Nanobody Mutations Against a Glutaredoxin Domain

The target is a eukaryotic glutaredoxin domain-containing protein.

Target sequence: MSTFFRRLFYTTTPAMSEAAKQKAQKLIDENAVMVFSKSYCPYCTATKTKLKGMGAKYNVLELDQIDDGSAIQDALEKITGQRSVPNIFIGQKHIGGNSDFQALDNSESLIKAAGAL

Starting nanobody, numbered sequentially rather than by an antibody scheme: QVQLQESGGGVVGPGGSLRLACAFSGRTSSINVMAWFRQTPGEERDFVAAIAWSGGITSYGDFVEGRFTITRDNAKNTVNLQMNFLKPEDTADYYCAADPLDGSGRLLTYWGQGTQVTVSS

All structures and outcomes here are predictions, and none has been tested by experiment.

With the starting nanobody as the reference, what follows from A to F at position 52 (CDR2) and S to W at position 104 (CDR3)?

Result: The calculation disfavors this variant. Binder A52 had rested against target Y43, and the S104 backbone had hydrogen-bonded to target R83. The variant cannot be placed reliably, perhaps because either large ring crowds the interface.

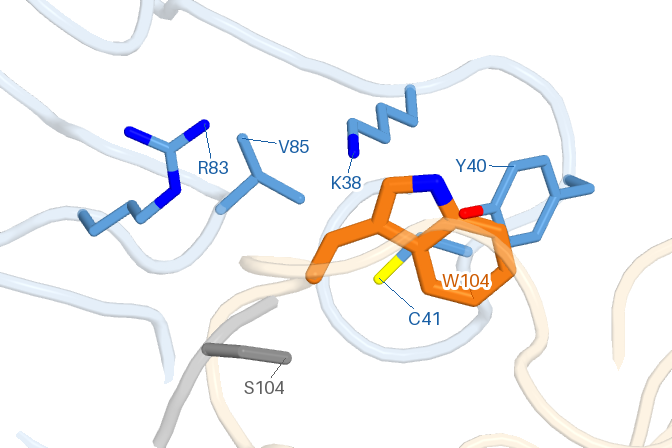
S to W at position 104, overlaid on the reference pose near target K38, Y40 and R83, with the old side chain gray, the new one orange and target residues blue. The close-ups each come from a single predicted structure, whose polar contacts are dashed; the text follows the consensus of the predictions, so the two can differ.

What about D to Q at position 99 with S to A at position 104, both in CDR3?

Result: The pair is disfavored. Binder D99 had only grazed target Y40, and alanine retains the backbone that S104 offered target R83. The old contacts do not explain why the binding mode becomes uncertain.

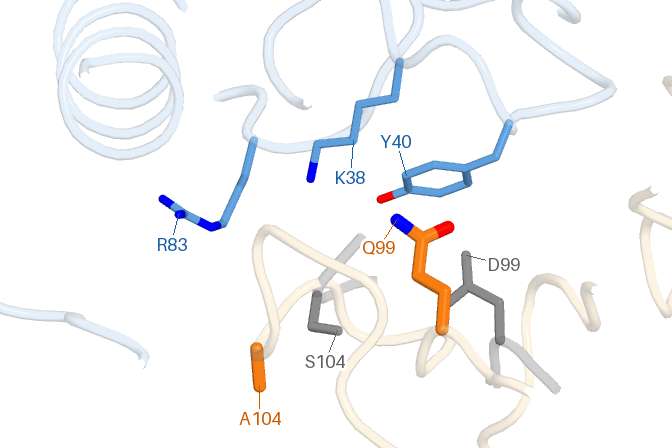
D to Q at position 99 and S to A at position 104, with target K38, Y40 and R83.

How do D to E at position 99 and R to L at position 106, both in CDR3, fare?

Result: Strongly favored, this variant becomes the reference. Binder D99 and R106 had hardly reached the target. The longer E99 forms a salt bridge with target K38 and a hydrogen bond to Y40. L106 nestles among target K38, L63, D64, G69, S70 and Q73, while its backbone hydrogen-bonds to K38 and Y40. Either mutation could contribute.

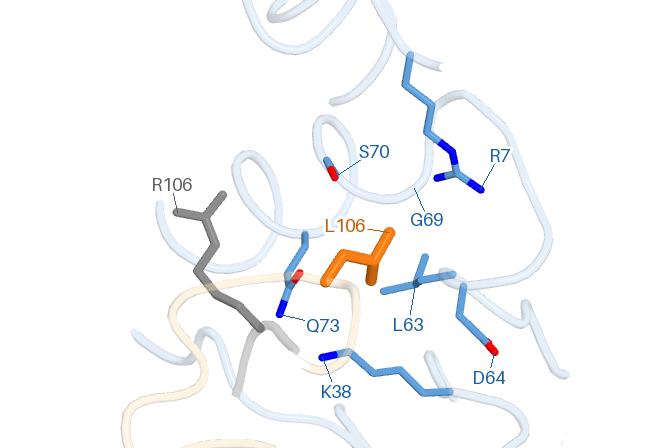
R to L at position 106, with target K38, L63, D64, G69, S70 and Q73.

What does A to I at position 52 do?

Result: The calculation strongly disfavors it. Alanine sat against target Y43, whereas isoleucine leaves the complex without a dependable arrangement. Together with the earlier phenylalanine, this suggests little room beside that ring.

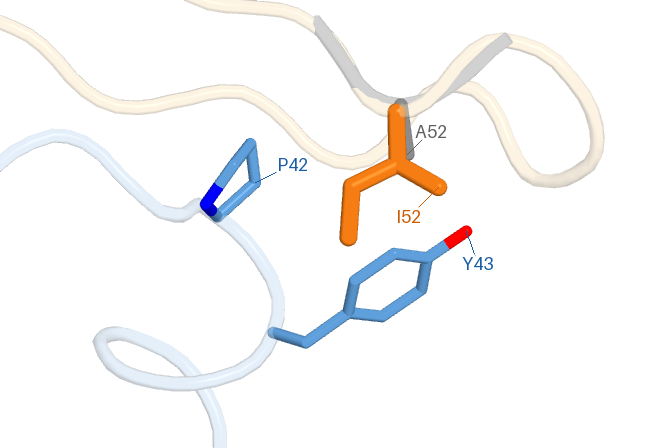
A to I at position 52, overlaid on the reference pose beside target P42 and Y43.

How is L to E at position 108, in CDR3, judged?

Result: It is heavily disfavored. Binder L108 lay against target Y40, but glutamate instead forms a salt bridge with target R7. The binder shifts, and its L106 loses its packing against target K38. The new charge pair apparently cannot replace the nonpolar contact with the tyrosine.

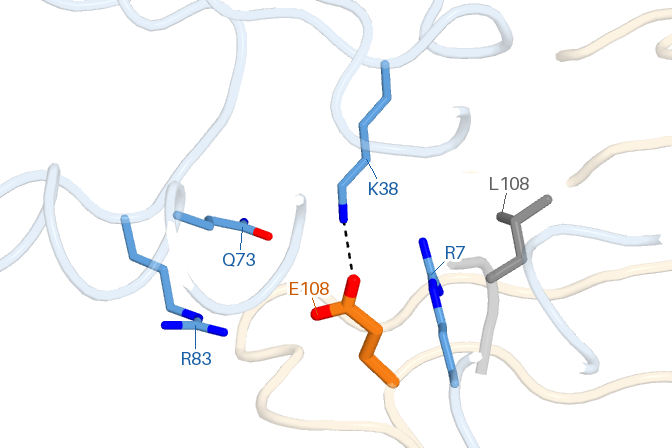
L to E at position 108, with the old binder overlaid on the new pose near target R7, K38, Q73 and R83.

What happens with L to R at position 106?

Result: This reversal is disfavored. Arginine only brushes target K38, giving up leucine's packing and backbone hydrogen bonds, although the binder's G105 backbone gains a bond to target Q73. Because E99 stays, this isolates a benefit of leucine. A positive charge probably sits poorly between target K38 and the nonpolar L63.

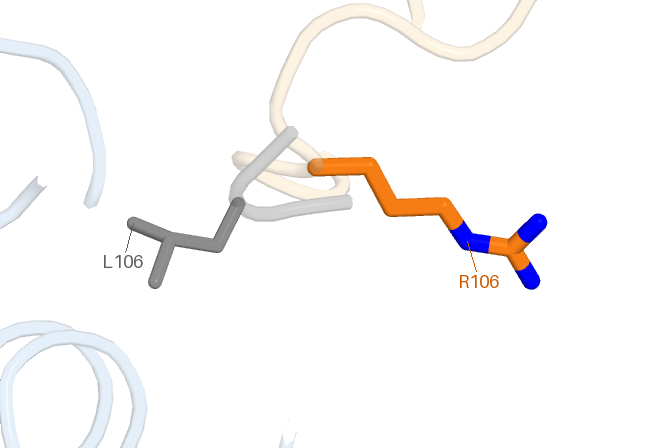
L to R at position 106, with the old binder overlaid on the new pose and no target residue near enough to draw.

Where do A to P at position 50 and T to D at position 58, both in CDR2, lead?

Result: The variant is strongly disfavored. Binder A50 had pressed against target P42, with T58 at the fringe of that contact, and now no convincing complex emerges. Proline may distort the binder's strand, but the added charge could also matter.

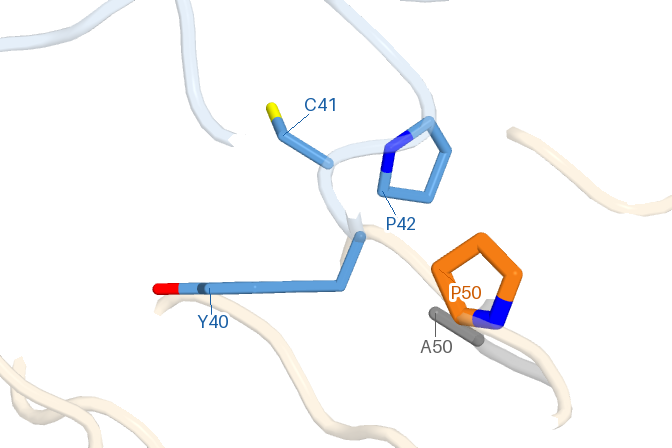
A to P at position 50, overlaid on the reference pose near target Y40, C41 and P42.

What comes of S to P at position 59 (CDR2) with L to Y at position 107 (CDR3)?

Result: The calculation disfavors them by a wide margin. Binder S59 had met target P42 and T45, while L107 skimmed target Y10 and Y40. The variant's placement is uncertain, possibly through proline's backbone constraint or tyrosine's bulk.

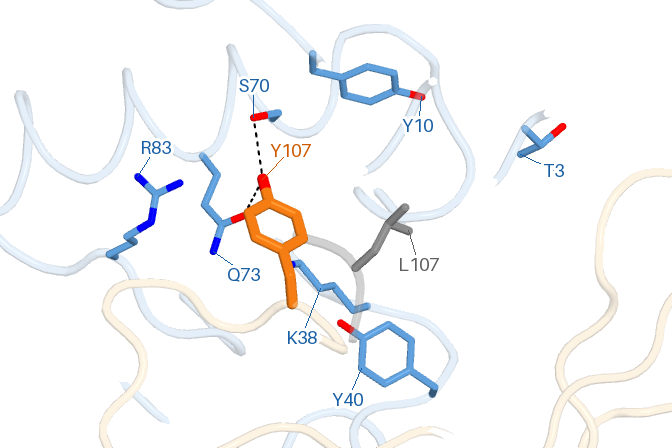
L to Y at position 107, with target Y10, K38, Y40 and R83.

How does CDR3 respond to L to G at position 101 with L to R at position 106?

Result: The combination is disfavored. Binder position 101 makes no lasting target contact with either residue. R106 surrenders leucine's contacts and only grazes target K38 and Y40. Arginine alone was already disfavored, so glycine's effect is unclear.

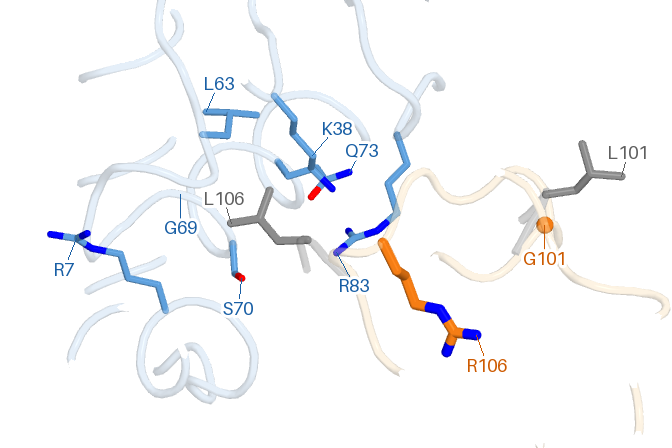
L to G at position 101 and L to R at position 106, with target K38, L63, S70 and Q73.

What is the effect of S to A at position 59 and L to V at position 108?

Result: These mutations are disfavored. Binder A59 still meets target P42 and T45, and V108 still meets target Y40, so the contacts offer no clear explanation. The missing hydroxyl or the shorter nonpolar side chain might weaken the fit.

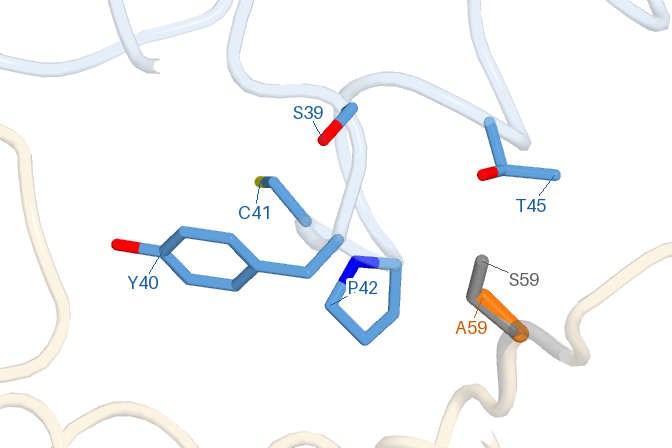
S to A at position 59, with target Y40, P42 and T45.

What does the calculation make of L to F at position 106?

Result: It favors the mutation, and F106 enters the reference. Like leucine, the ring lies among target K38, L63, G69, S70 and Q73. The backbone bond to K38 remains, though the one to Y40 goes, and binder L107 takes over the contact with target D64. The broader nonpolar surface probably fills this site better.

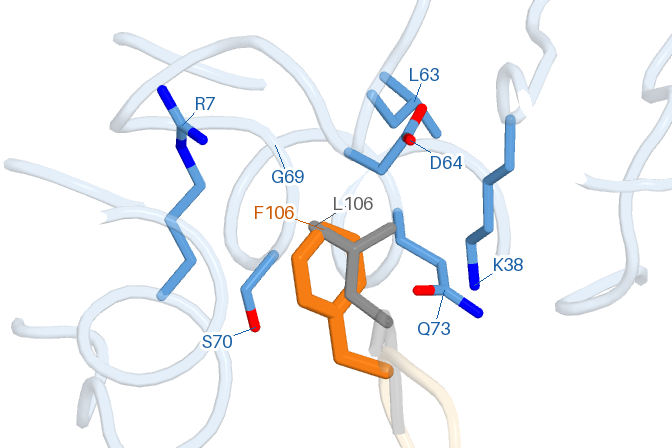
L to F at position 106, with target K38, L63, D64, G69, S70 and Q73.

How does E to W at position 99 compare?

Result: Tryptophan is strongly disfavored. Binder E99 had hydrogen-bonded to target Y40, and the variant has no well-defined binding mode. The bulky ring cannot accept a hydrogen bond as a carboxylate does, and it may not fit.

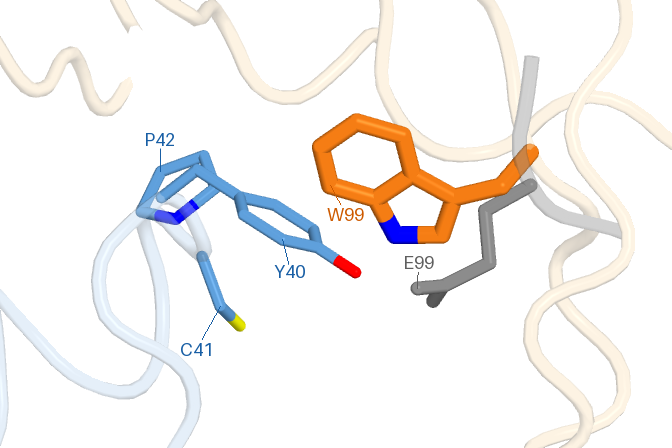
E to W at position 99, with target Y40, C41 and P42.

What follows from S to I at position 104 and L to Q at position 108?

Result: The calculation comes down heavily against this pair. Binder S104 was only marginally touching target R83, while L108 leaned on target Y40. No reliable complex is found. A polar residue at 108 may be costly, as glutamate suggested, but isoleucine's share is unknown.

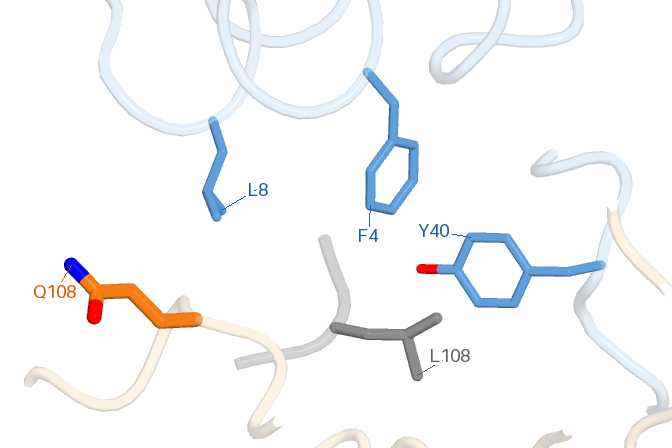
L to Q at position 108, overlaid on the reference pose near target F4, L8 and Y40.

What about I to L at position 57 (CDR2) with L to G at position 107?

Result: The variant is strongly favored, and both mutations join the reference. Binder L57 covers target P42 and Y43, as isoleucine did. G107 leaves target D64 and only skims K38 and Y40. Binder F106 picks up D64, while framework F37 loses its contact with target Y40. Glycine may let the loop settle around F106, or leucine may fit its patch better; the two effects are not separated.

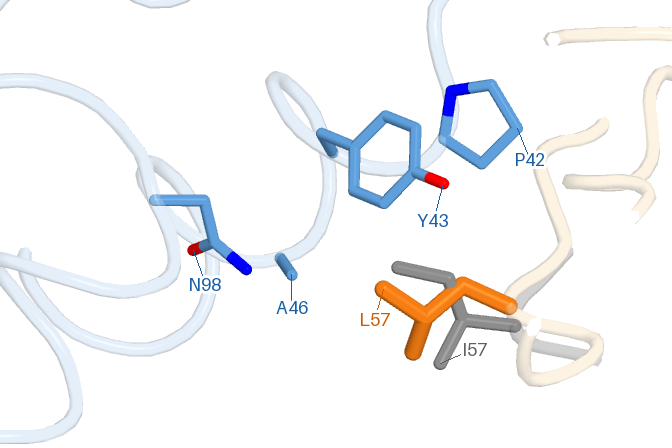
I to L at position 57, with target P42, Y43, A46 and N98.

How do G to M at position 107 and L to M at position 108 fare?

Result: They are disfavored. Binder M107 reaches target D64, which glycine did not, and M108 keeps the contact with target Y40. Binder N32 also gains a hydrogen bond to target Y43, and L57 reaches target A46. These additions do not explain the decline, and show that extra contacts need not improve a prediction.

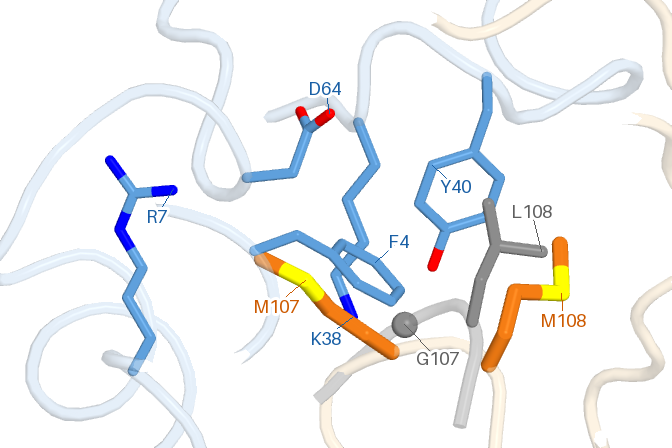
G to M at position 107 and L to M at position 108, with target K38, Y40 and D64.

What happens with N to R at position 32 (CDR1) and L to A at position 108?

Result: The calculation strongly disfavors the variant. Where binder N32 grazed target Y43, R32 lies against it and hydrogen-bonds to the target's V85 backbone. A108, however, lets go of target Y40, and the binder moves. Its L57 reaches target A46, its G103 backbone trades target R83 for K38 and Q73, and its F106 loses target K38 and L63. The lost nonpolar contacts plausibly outweigh the gains.

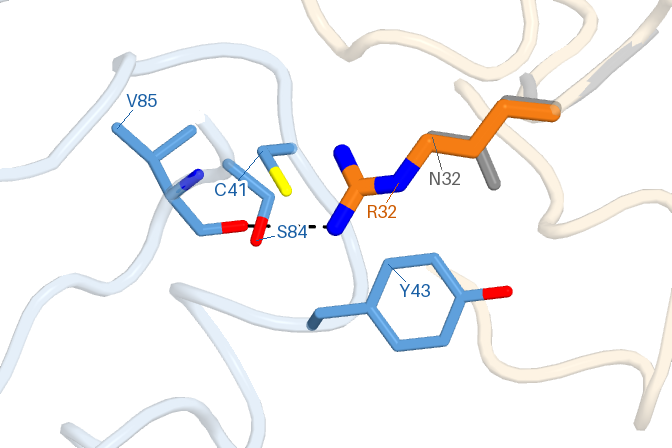
N to R at position 32, with target C41, Y43, S84 and V85.

How are L to R at position 57 and F to R at position 106 judged?

Result: Together they are heavily disfavored. Binder L57 had covered target P42 and Y43, and F106 had filled the site around target K38 and L63. With both charged, the binder finds no trustworthy placement, probably because these sites prefer nonpolar partners.

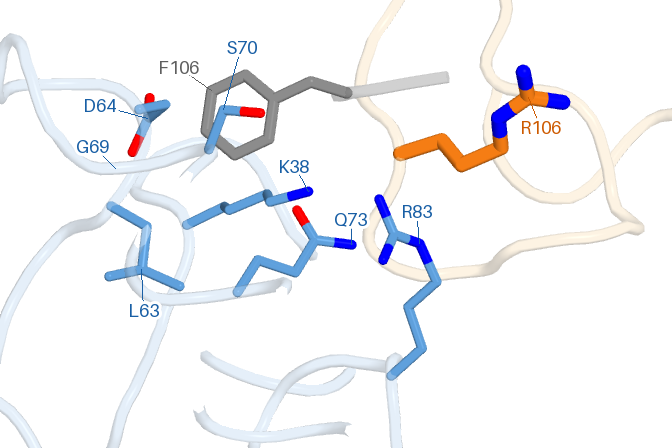
F to R at position 106, overlaid on the reference pose near target K38, L63, D64 and Q73.

What comes of L to Q at position 57 and F to H at position 106?

Result: This pair is disfavored. Binder Q57 retains only faint contact with target P42 and Y43, and H106 leaves phenylalanine's site to graze target K38 and R83. The binder's G105 backbone gains a bond to target Q73, while G103 loses its bond to R83. Similar size seems insufficient when the replacements are polar.

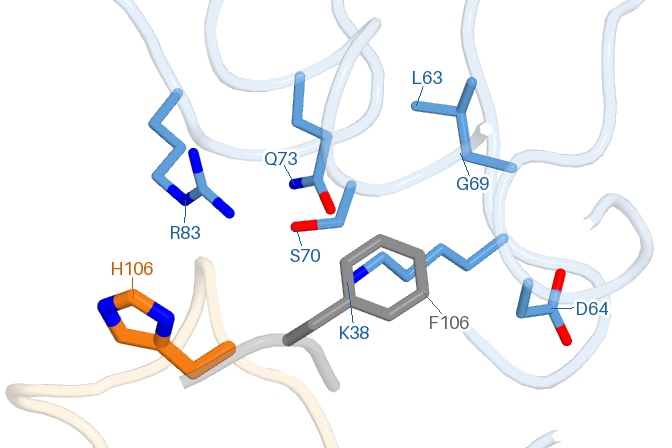
F to H at position 106, with target K38, L63, Q73 and R83.

What do G to D at position 105 (CDR3) and L to H at position 108 do?

Result: The calculation strongly disfavors them. Binder G105 had skimmed target Q73 and R83, and L108 had rested on target Y40, but neither replacement holds a contact. As the binder shifts, its G103 loses target R83 and its F106 loses target K38 and L63. This resembles the earlier shifts with mutations at 108, though aspartate could also disturb the loop.

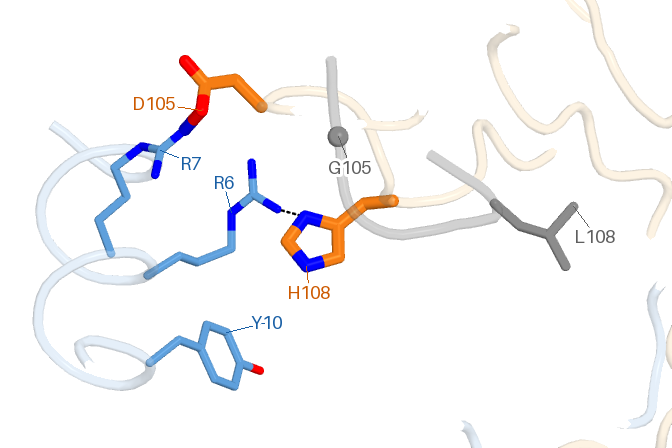
G to D at position 105 and L to H at position 108, with the old binder overlaid on the new pose near target R6, R7 and Y10.

The best design carries L57, E99, F106 and G107. The calculation strongly favors it over the start and models its interface with confidence.

Final sequence: QVQLQESGGGVVGPGGSLRLACAFSGRTSSINVMAWFRQTPGEERDFVAAIAWSGGLTSYGDFVEGRFTITRDNAKNTVNLQMNFLKPEDTADYYCAAEPLDGSGFGLTYWGQGTQVTVSS

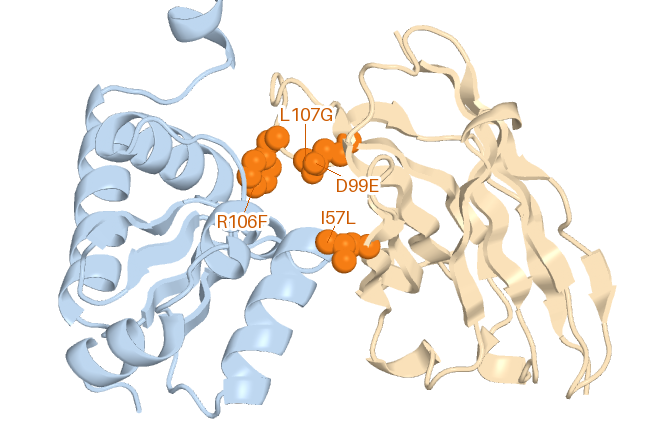
The final complex, with the target pale blue, the binder pale orange and side chains that differ from the start as orange spheres.

The predictions favor nonpolar cover for the target's P42 and Y43, supplied by binder V33, A50, A52 and L57, with position 52 kept small. Target Y40 is held by binder F47 and L108, with hydrogen bonds from E99 and from S59, which binds its backbone and also meets target T45. The site formed by target K38, L63, D64, G69, S70 and Q73 prefers a large nonpolar residue at binder position 106, with phenylalanine ahead of leucine and leucine ahead of arginine. The binder's G103 backbone bonds to target R83. Glycine at 107 accompanies the best fit, though it is never tested alone.

The predictions argue against bulk at binder position 52, tryptophan at 99 and charge at 106 or 108. Every variant that replaces L108 is disfavored. So are those with polar residues at 57, prolines in CDR2 or substitutions at 104, although that evidence comes only from paired mutations.